# Fitting an antibody to the ATP synthase epsilon chain

A glutamate beside a proline, in a short loop between two strands, marks this site on the ATP synthase epsilon chain from Desulfurella. The binder is an antibody Fv, with heavy (HC) and light (LC) chains each numbered sequentially. Every structure and binding outcome here is a prediction, with no experimental measurement behind it.

Target sequence: MEKINCTIVTPEKLIVSKEVDQVIAPGIVGEFGVLPNHVPFISILDVGVVKLFYDNLQDKYVVAGGYLEFDNNVANILCDEVFTKDNVTKEEANKALSELESKLNEEKPNTSEYENINKDLLKYKYILNVLFEGEK

Starting design: VH: QVQLVQSGAEVKKPGASVKVSCKAFGYTFTDYAIHWVRQAPGQGLEWVGWIIPEVGLTRYAQKFQGRVTMTRDTSISTAYMELSRLRSDDTAVYYCARAVPLNGRYVFDYWGQGTMVTVSS VL: DIQMTQSPSSVSASVGDRVTIACQASQSIGTKLNWYQQRPGKAPQLLIYKASTLHSGVPSRFSGSGSGTDFTLTINSLQPEDFATYYCQQFLIFQVTFGGGTKLEIK

In silico complex, binder last:
């Protein structure tokens, strides 16, 4: 069965390189999936979750600020930030969320700073809900 | 101690190519990206691009797309930047720098000493 | 593309003075801003990251502030070793952009 060679990177390092059966990614117009032999394309990614499916297993990565390039069964996912259970703790995510909520309460709605704080809030909500679900 | 050591100065004619090397010491070369930044005489810093040494994936600033190629040889912990079709305004010091995460932000924590590339008639 | 504008481009000051250097982004970058110091003939060195956090070994006379689009580097009580060029830098959406630099010269 044909596979996708999927690579996820940030500006400073490789996060993962793996052969997978399917990639699910958070596109700006909606979540989308990529199977082997899909036509070539590039998609801008929203803040959300990249899912890699292989051998009846699933890995999840919270991503912010990036894009996916696909061609010839190679998927390159380039993101400003990528989170896994290995590089963030639940305590760190909760602290960041609390600080951002406090900052948001001090900003006026409909400003670019307000919107950037909201994007950061959504990022940490994904971290907590996807990487640390059921851990209270 | 972490150190990035670059190849020596180069003098080139317009239309030629130059290849600058950057050898890493004191850390696992494949753990972190290498970025390239240049500085024309009396001018500021200009980002050229990066390479992820473990897999060889690269990205270049739009200005350099089509003229720059970044490679590496992991067996000798060395990154390379090649710039082709040189022009006089490519005269600059070319730096390599290691990118690392620091409290959730990306920084250039160690820089090479710089390689002067002079393009003149 | 995000543009980073530094001001002033140069400043003359004396040992003991307080100097403030500004950096403005063309769009909001949150706190995703670093400051570098470059002494003549040397490579840049990291000074401040995340807009306001001092890198290890950086003297407390340096401070950074700001978020969004407007950022400030302040040096309290200048020392002789502080005469250098200072650059702000952002990483956003795989763009690395430096400000034009501020050269701090001895009066």

In the starting model, HC A33, H35, A99, P101 and Y106 surround that loop, target P11 and E12, while CDR-H2 lies against the neighboring strands. Each trial makes one swap in the template, the best design so far, and is judged against it.

## The heavy-chain loops

With HC L57K, does the binder become less sticky toward the target? Yes, it is predicted to be far less sticky. This CDR-H2 leucine rests on target V9, whereas the lysine variant has no reliable docked position. A charge probably suits this nonpolar patch poorly.

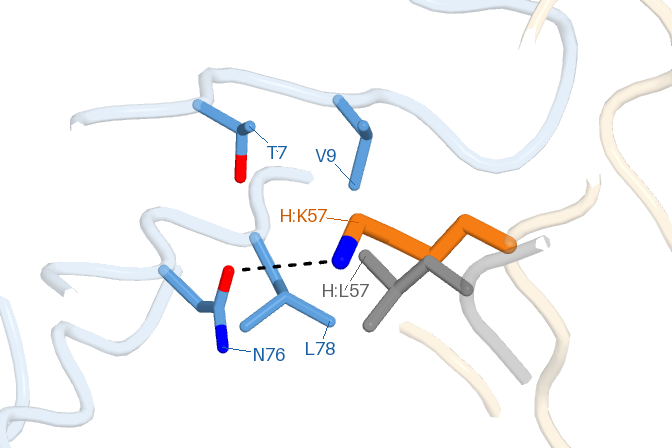
HC L57K is shown with the old side chain in gray, the new one in orange, and target T7, V9, N76 and L78 in blue. The close-ups each come from a single predicted structure, whose polar contacts are dashed; the discussion ignores those that don't recur across predictions.

Would HC D31F count as an affinity-maturing swap? No, it sharply erodes predicted affinity. The CDR-H1 aspartate only grazes target E12 and K13, and with phenylalanine the complex becomes uncertain. Such faint contacts do not explain so large a loss.

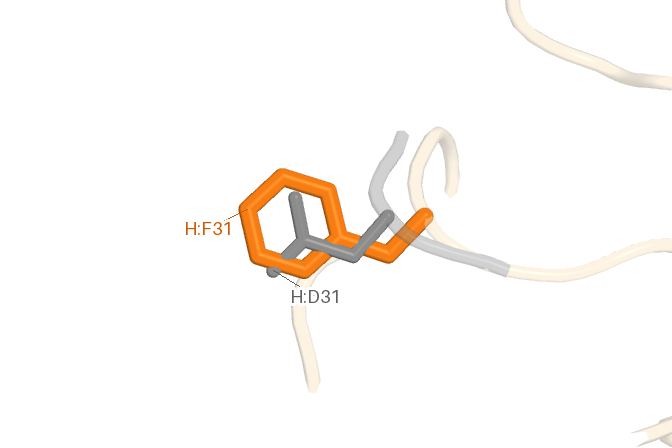
HC D31F is shown with no target residue close enough to be drawn.

Does HC A99E push affinity up or down? Far down, in the prediction. This CDR-H3 alanine sits against target E12, and the glutamate variant cannot be placed with confidence. A longer, acidic side chain would plausibly both crowd and repel the target's glutamate.

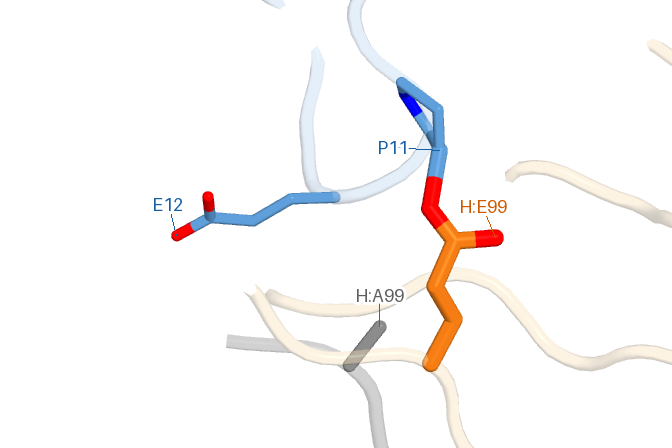
HC A99E is shown beside target P11 and E12.

True or false: the HC L57Y variant binds less tightly than the template? True, its modelled binding is weaker. Leucine's contact with target V9 gives way to an uncertain arrangement. Tyrosine costs less than lysine does, which suggests that a bulky ring fits badly here and a charge fits worse.

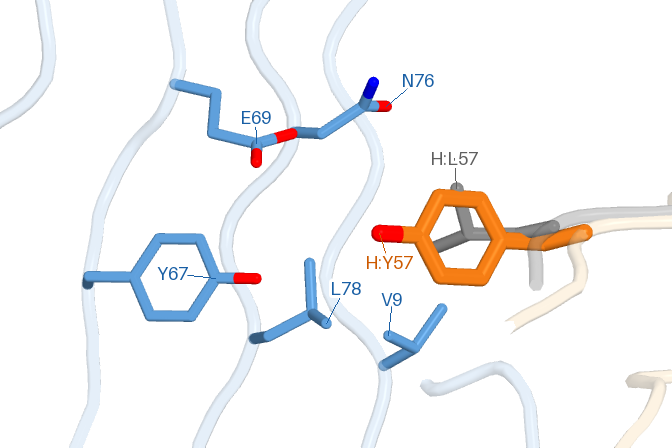
HC L57Y is shown with target V9, Y67, E69, N76 and L78.

What does HC E54F do to binding? It weakens predicted binding. The CDR-H2 glutamate leans on target L14, so a nonpolar ring might seem a natural partner. Yet the variant yields no dependable structure to explain the loss, and the starting design remains the template.

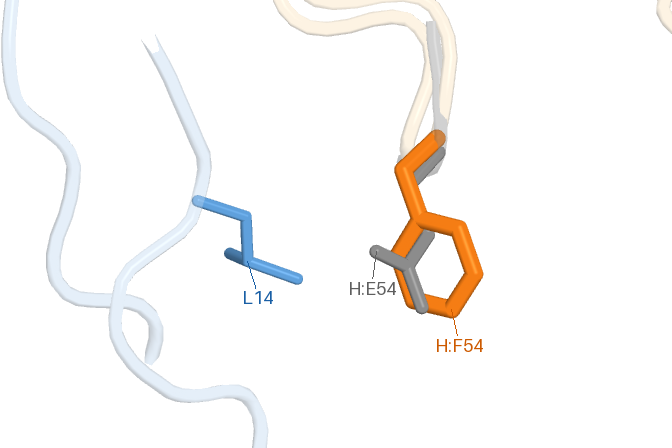
HC E54F is shown next to target L14.

## CDR-L3 and the surroundings of target P11

Does LC F91I cost us anything in binding? No, it brings a large predicted gain and joins the template. The CDR-L3 phenylalanine has no consistent contact with the target, while isoleucine settles against target P11. The smaller, branched side chain probably fits the nonpolar proline ring in a way the flat aromatic cannot.

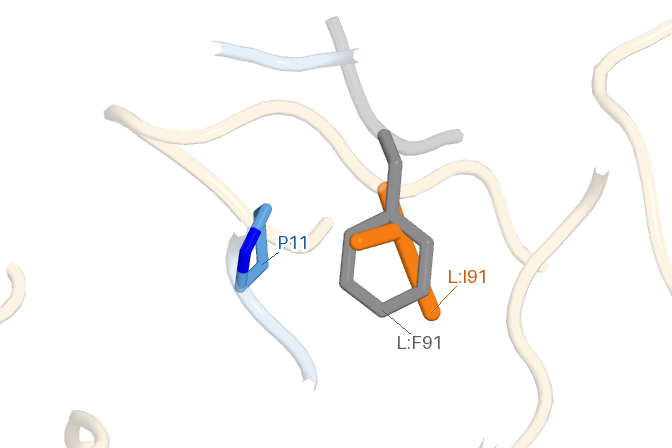
LC F91I is shown next to target P11.

With LC F94W, does the binder become less sticky? Yes, it is computed to be less sticky, so phenylalanine stays. In the current template this CDR-L3 residue lies against target Y67, and tryptophan does too. However, packing is lost between HC L57 and target L78, and between LC I93 and target D80. The larger ring may keep its own contact while nudging others apart.

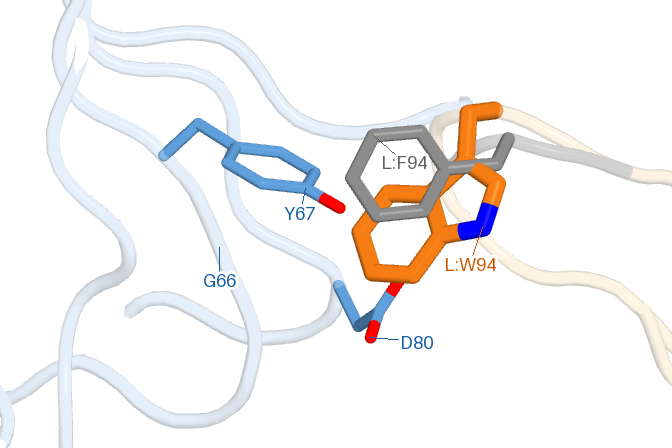
LC F94W is shown with target G66, Y67 and D80.

Would HC E54L mature affinity? No, predicted affinity falls steeply. Glutamate touches target L14, but the leucine variant has no trustworthy binding geometry. Both hydrophobic replacements fare worse, so the glutamate's charge or its compatibility with water may matter, though the contacts alone cannot say.

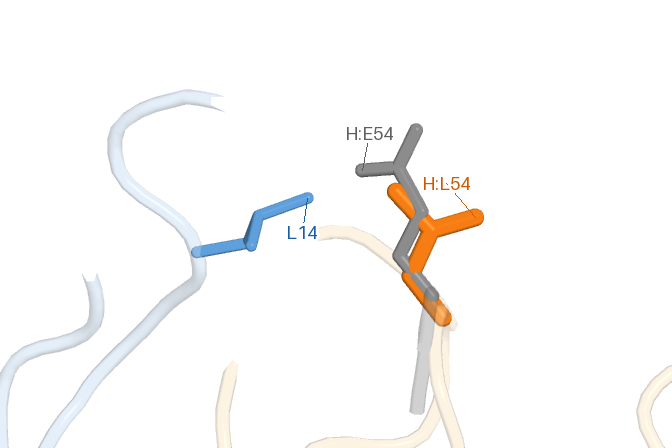
HC E54L is shown next to target L14.

Which way does HC H35L move affinity, up or down? Down, by a large computed margin. The CDR-H1 histidine forms a hydrogen bond to the backbone of target P11. Leucine's side chain cannot make that bond, a likely reason why this variant finds no convincing fit.

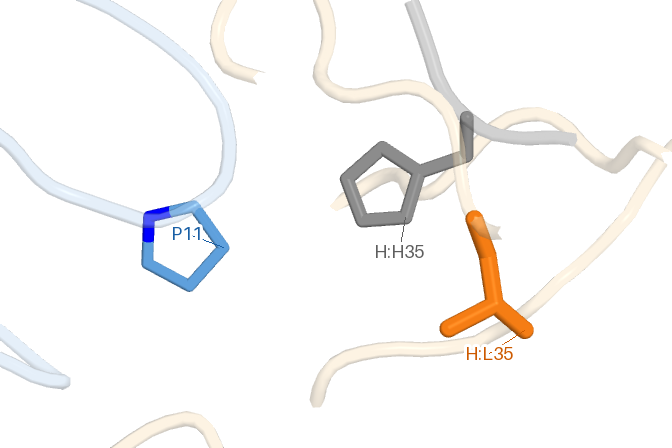
HC H35L is shown beside target P11.

True or false: LC L92T loosens the binder's hold? False, it is predicted to bind more tightly, and the swap is carried forward. The CDR-L3 leucine presses on target D80, whereas threonine only brushes target P11 and D80. HC L57 also loses its contact with target L78. A small polar residue may be a better neighbor for aspartate, but no new bond accounts for the gain.

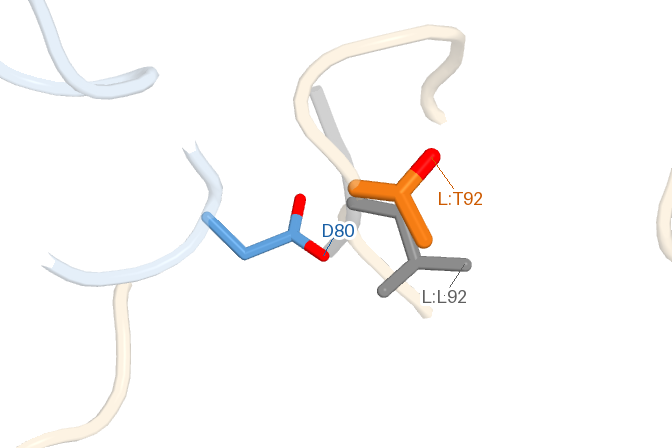
LC L92T is shown next to target D80.

## Target E12 and the flanking strands

What does HC P101K do to binding? It greatly strengthens modelled binding and enters the template. The CDR-H3 proline rests against target E12, while lysine forms a hydrogen bond to it through its own backbone. HC Y32 gains contact with target E12 as HC A99 loses it, and the salt bridge from LC K32 to target E81 disappears.

Proline has no backbone NH to donate, so supplying one may be the main benefit. A positive charge near the glutamate could also help, although the lysine shows no salt bridge.

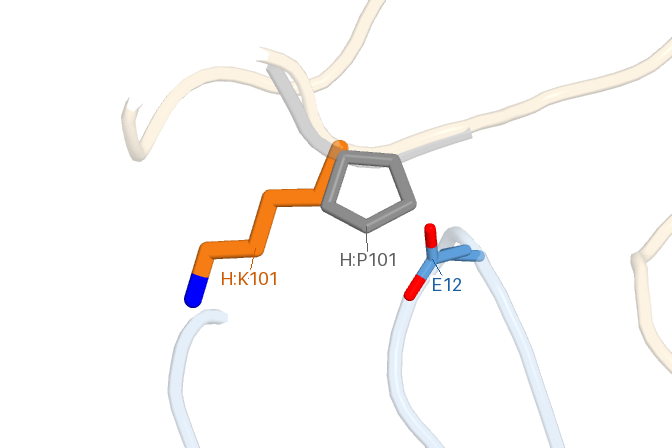
HC P101K is shown beside target E12.

Does HC A33E cost us any binding? Yes, the predicted loss is large. Both residues at this CDR-H1 position touch target E12 and share a backbone-to-backbone hydrogen bond with it. Glutamate adds packing against target P11 and K13, plus a bond to the latter's backbone, while HC I52 loses touch with target K13. Crowding an acid beside the target's glutamate probably costs more than the added contacts repay.

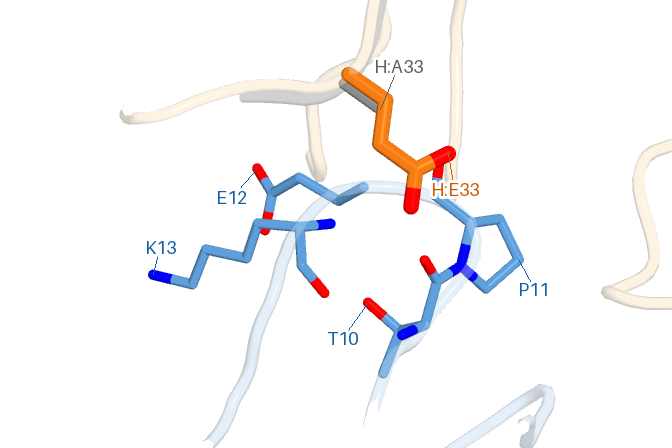
HC A33E is shown with target T10, P11, E12 and K13.

Is the binder less sticky with HC I52Y? Yes, it is expected to be much less sticky. The CDR-H2 isoleucine spans target V9, K13 and L14. Tyrosine keeps the first two, reaches target T10 and bonds to its backbone, but gives up target L14. HC A33 also stops packing against target E12. The ring seems to disturb a close fit that a new hydrogen bond cannot replace.

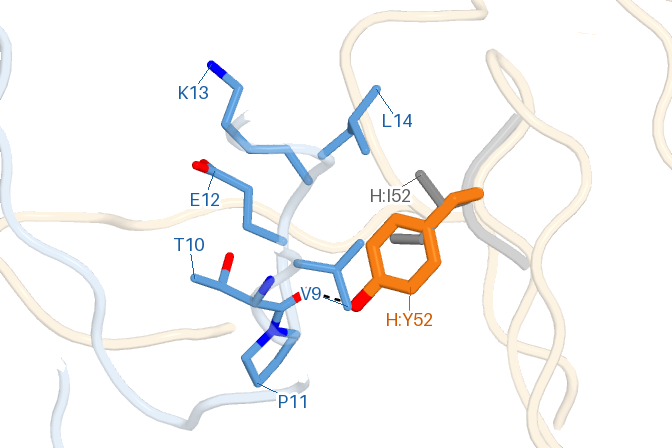
HC I52Y is shown along target V9 through L14.

Would HC Y32H be an affinity-maturing swap? No, predicted affinity stays about flat, and the template keeps tyrosine. At this CDR-H1 position, histidine trades packing against target E12 for a hydrogen bond to it, and the salt bridge between LC K32 and target E81 returns. The two arrangements appear to be worth roughly the same.

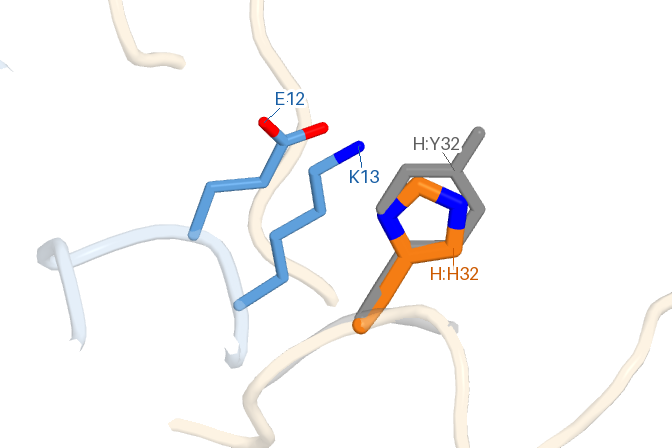
HC Y32H is shown with target E12 and K13.

Does HC L57P send affinity up or down? Far down, as modelled. Leucine now contacts target V9 and N76, whereas proline makes no lasting contact, and HC R59 no longer packs against target L78. Proline probably lacks the reach and may reshape CDR-H2. Together with the lysine and tyrosine trials, this suggests a preference for an aliphatic side chain of leucine's size.

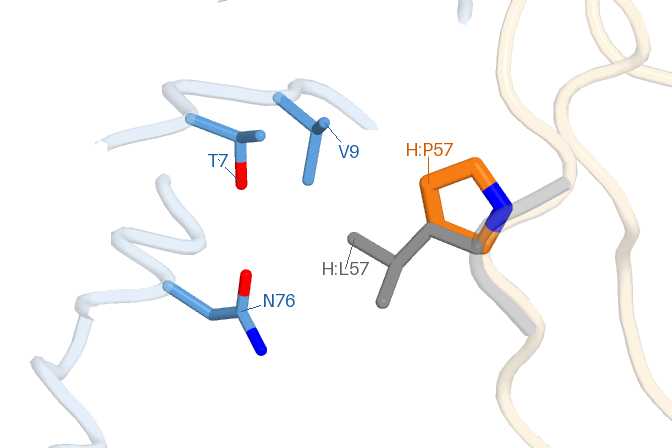
HC L57P is shown with target T7, V9 and N76.

## The whole interface

The best design carries LC F91I, LC L92T and HC P101K. It is predicted to bind far better than the start, with a confidently modelled interface.

Final design: VH: QVQLVQSGAEVKKPGASVKVSCKAFGYTFTDYAIHWVRQAPGQGLEWVGWIIPEVGLTRYAQKFQGRVTMTRDTSISTAYMELSRLRSDDTAVYYCARAVKLNGRYVFDYWGQGTMVTVSS VL: DIQMTQSPSSVSASVGDRVTIACQASQSIGTKLNWYQQRPGKAPQLLIYKASTLHSGVPSRFSGSGSGTDFTLTINSLQPEDFATYYCQQITIFQVTFGGGTKLEIK

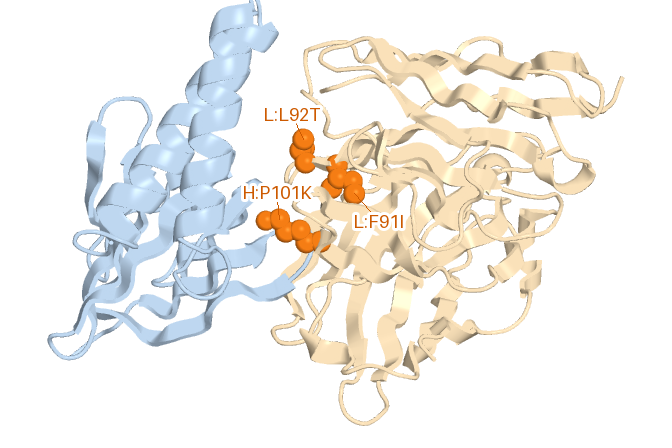
The final complex is shown with the target in pale blue, the binder in pale orange and the side chains that differ from the start as orange spheres.

Around target E12, the predictions favor backbone hydrogen bonds from HC A33 and K101, with tyrosine or histidine at HC 32 and small alanines at HC 33 and 99. At target P11, they favor a branched nonpolar residue at LC 91 and the hydrogen-bonding histidine at HC 35.

Along the strands, they favor aliphatic HC I52 and L57 over target V9, glutamate at HC 54, phenylalanine at LC 94, and a small polar threonine at LC 92 near target D80. HC W50, V55, R59 and Y106, along with LC S28 and I93, also support the modelled interface, though no trial tests them.

The predictions argue against acids beside target E12, proline at HC 57 or 101, and added bulk at HC 52, HC 57 or LC 94. They also disfavor lysine at HC 57 and the hydrophobic replacements tried at HC 31, 35 and 54. Throughout, suitable shape and charge appear to matter more than extra contacts.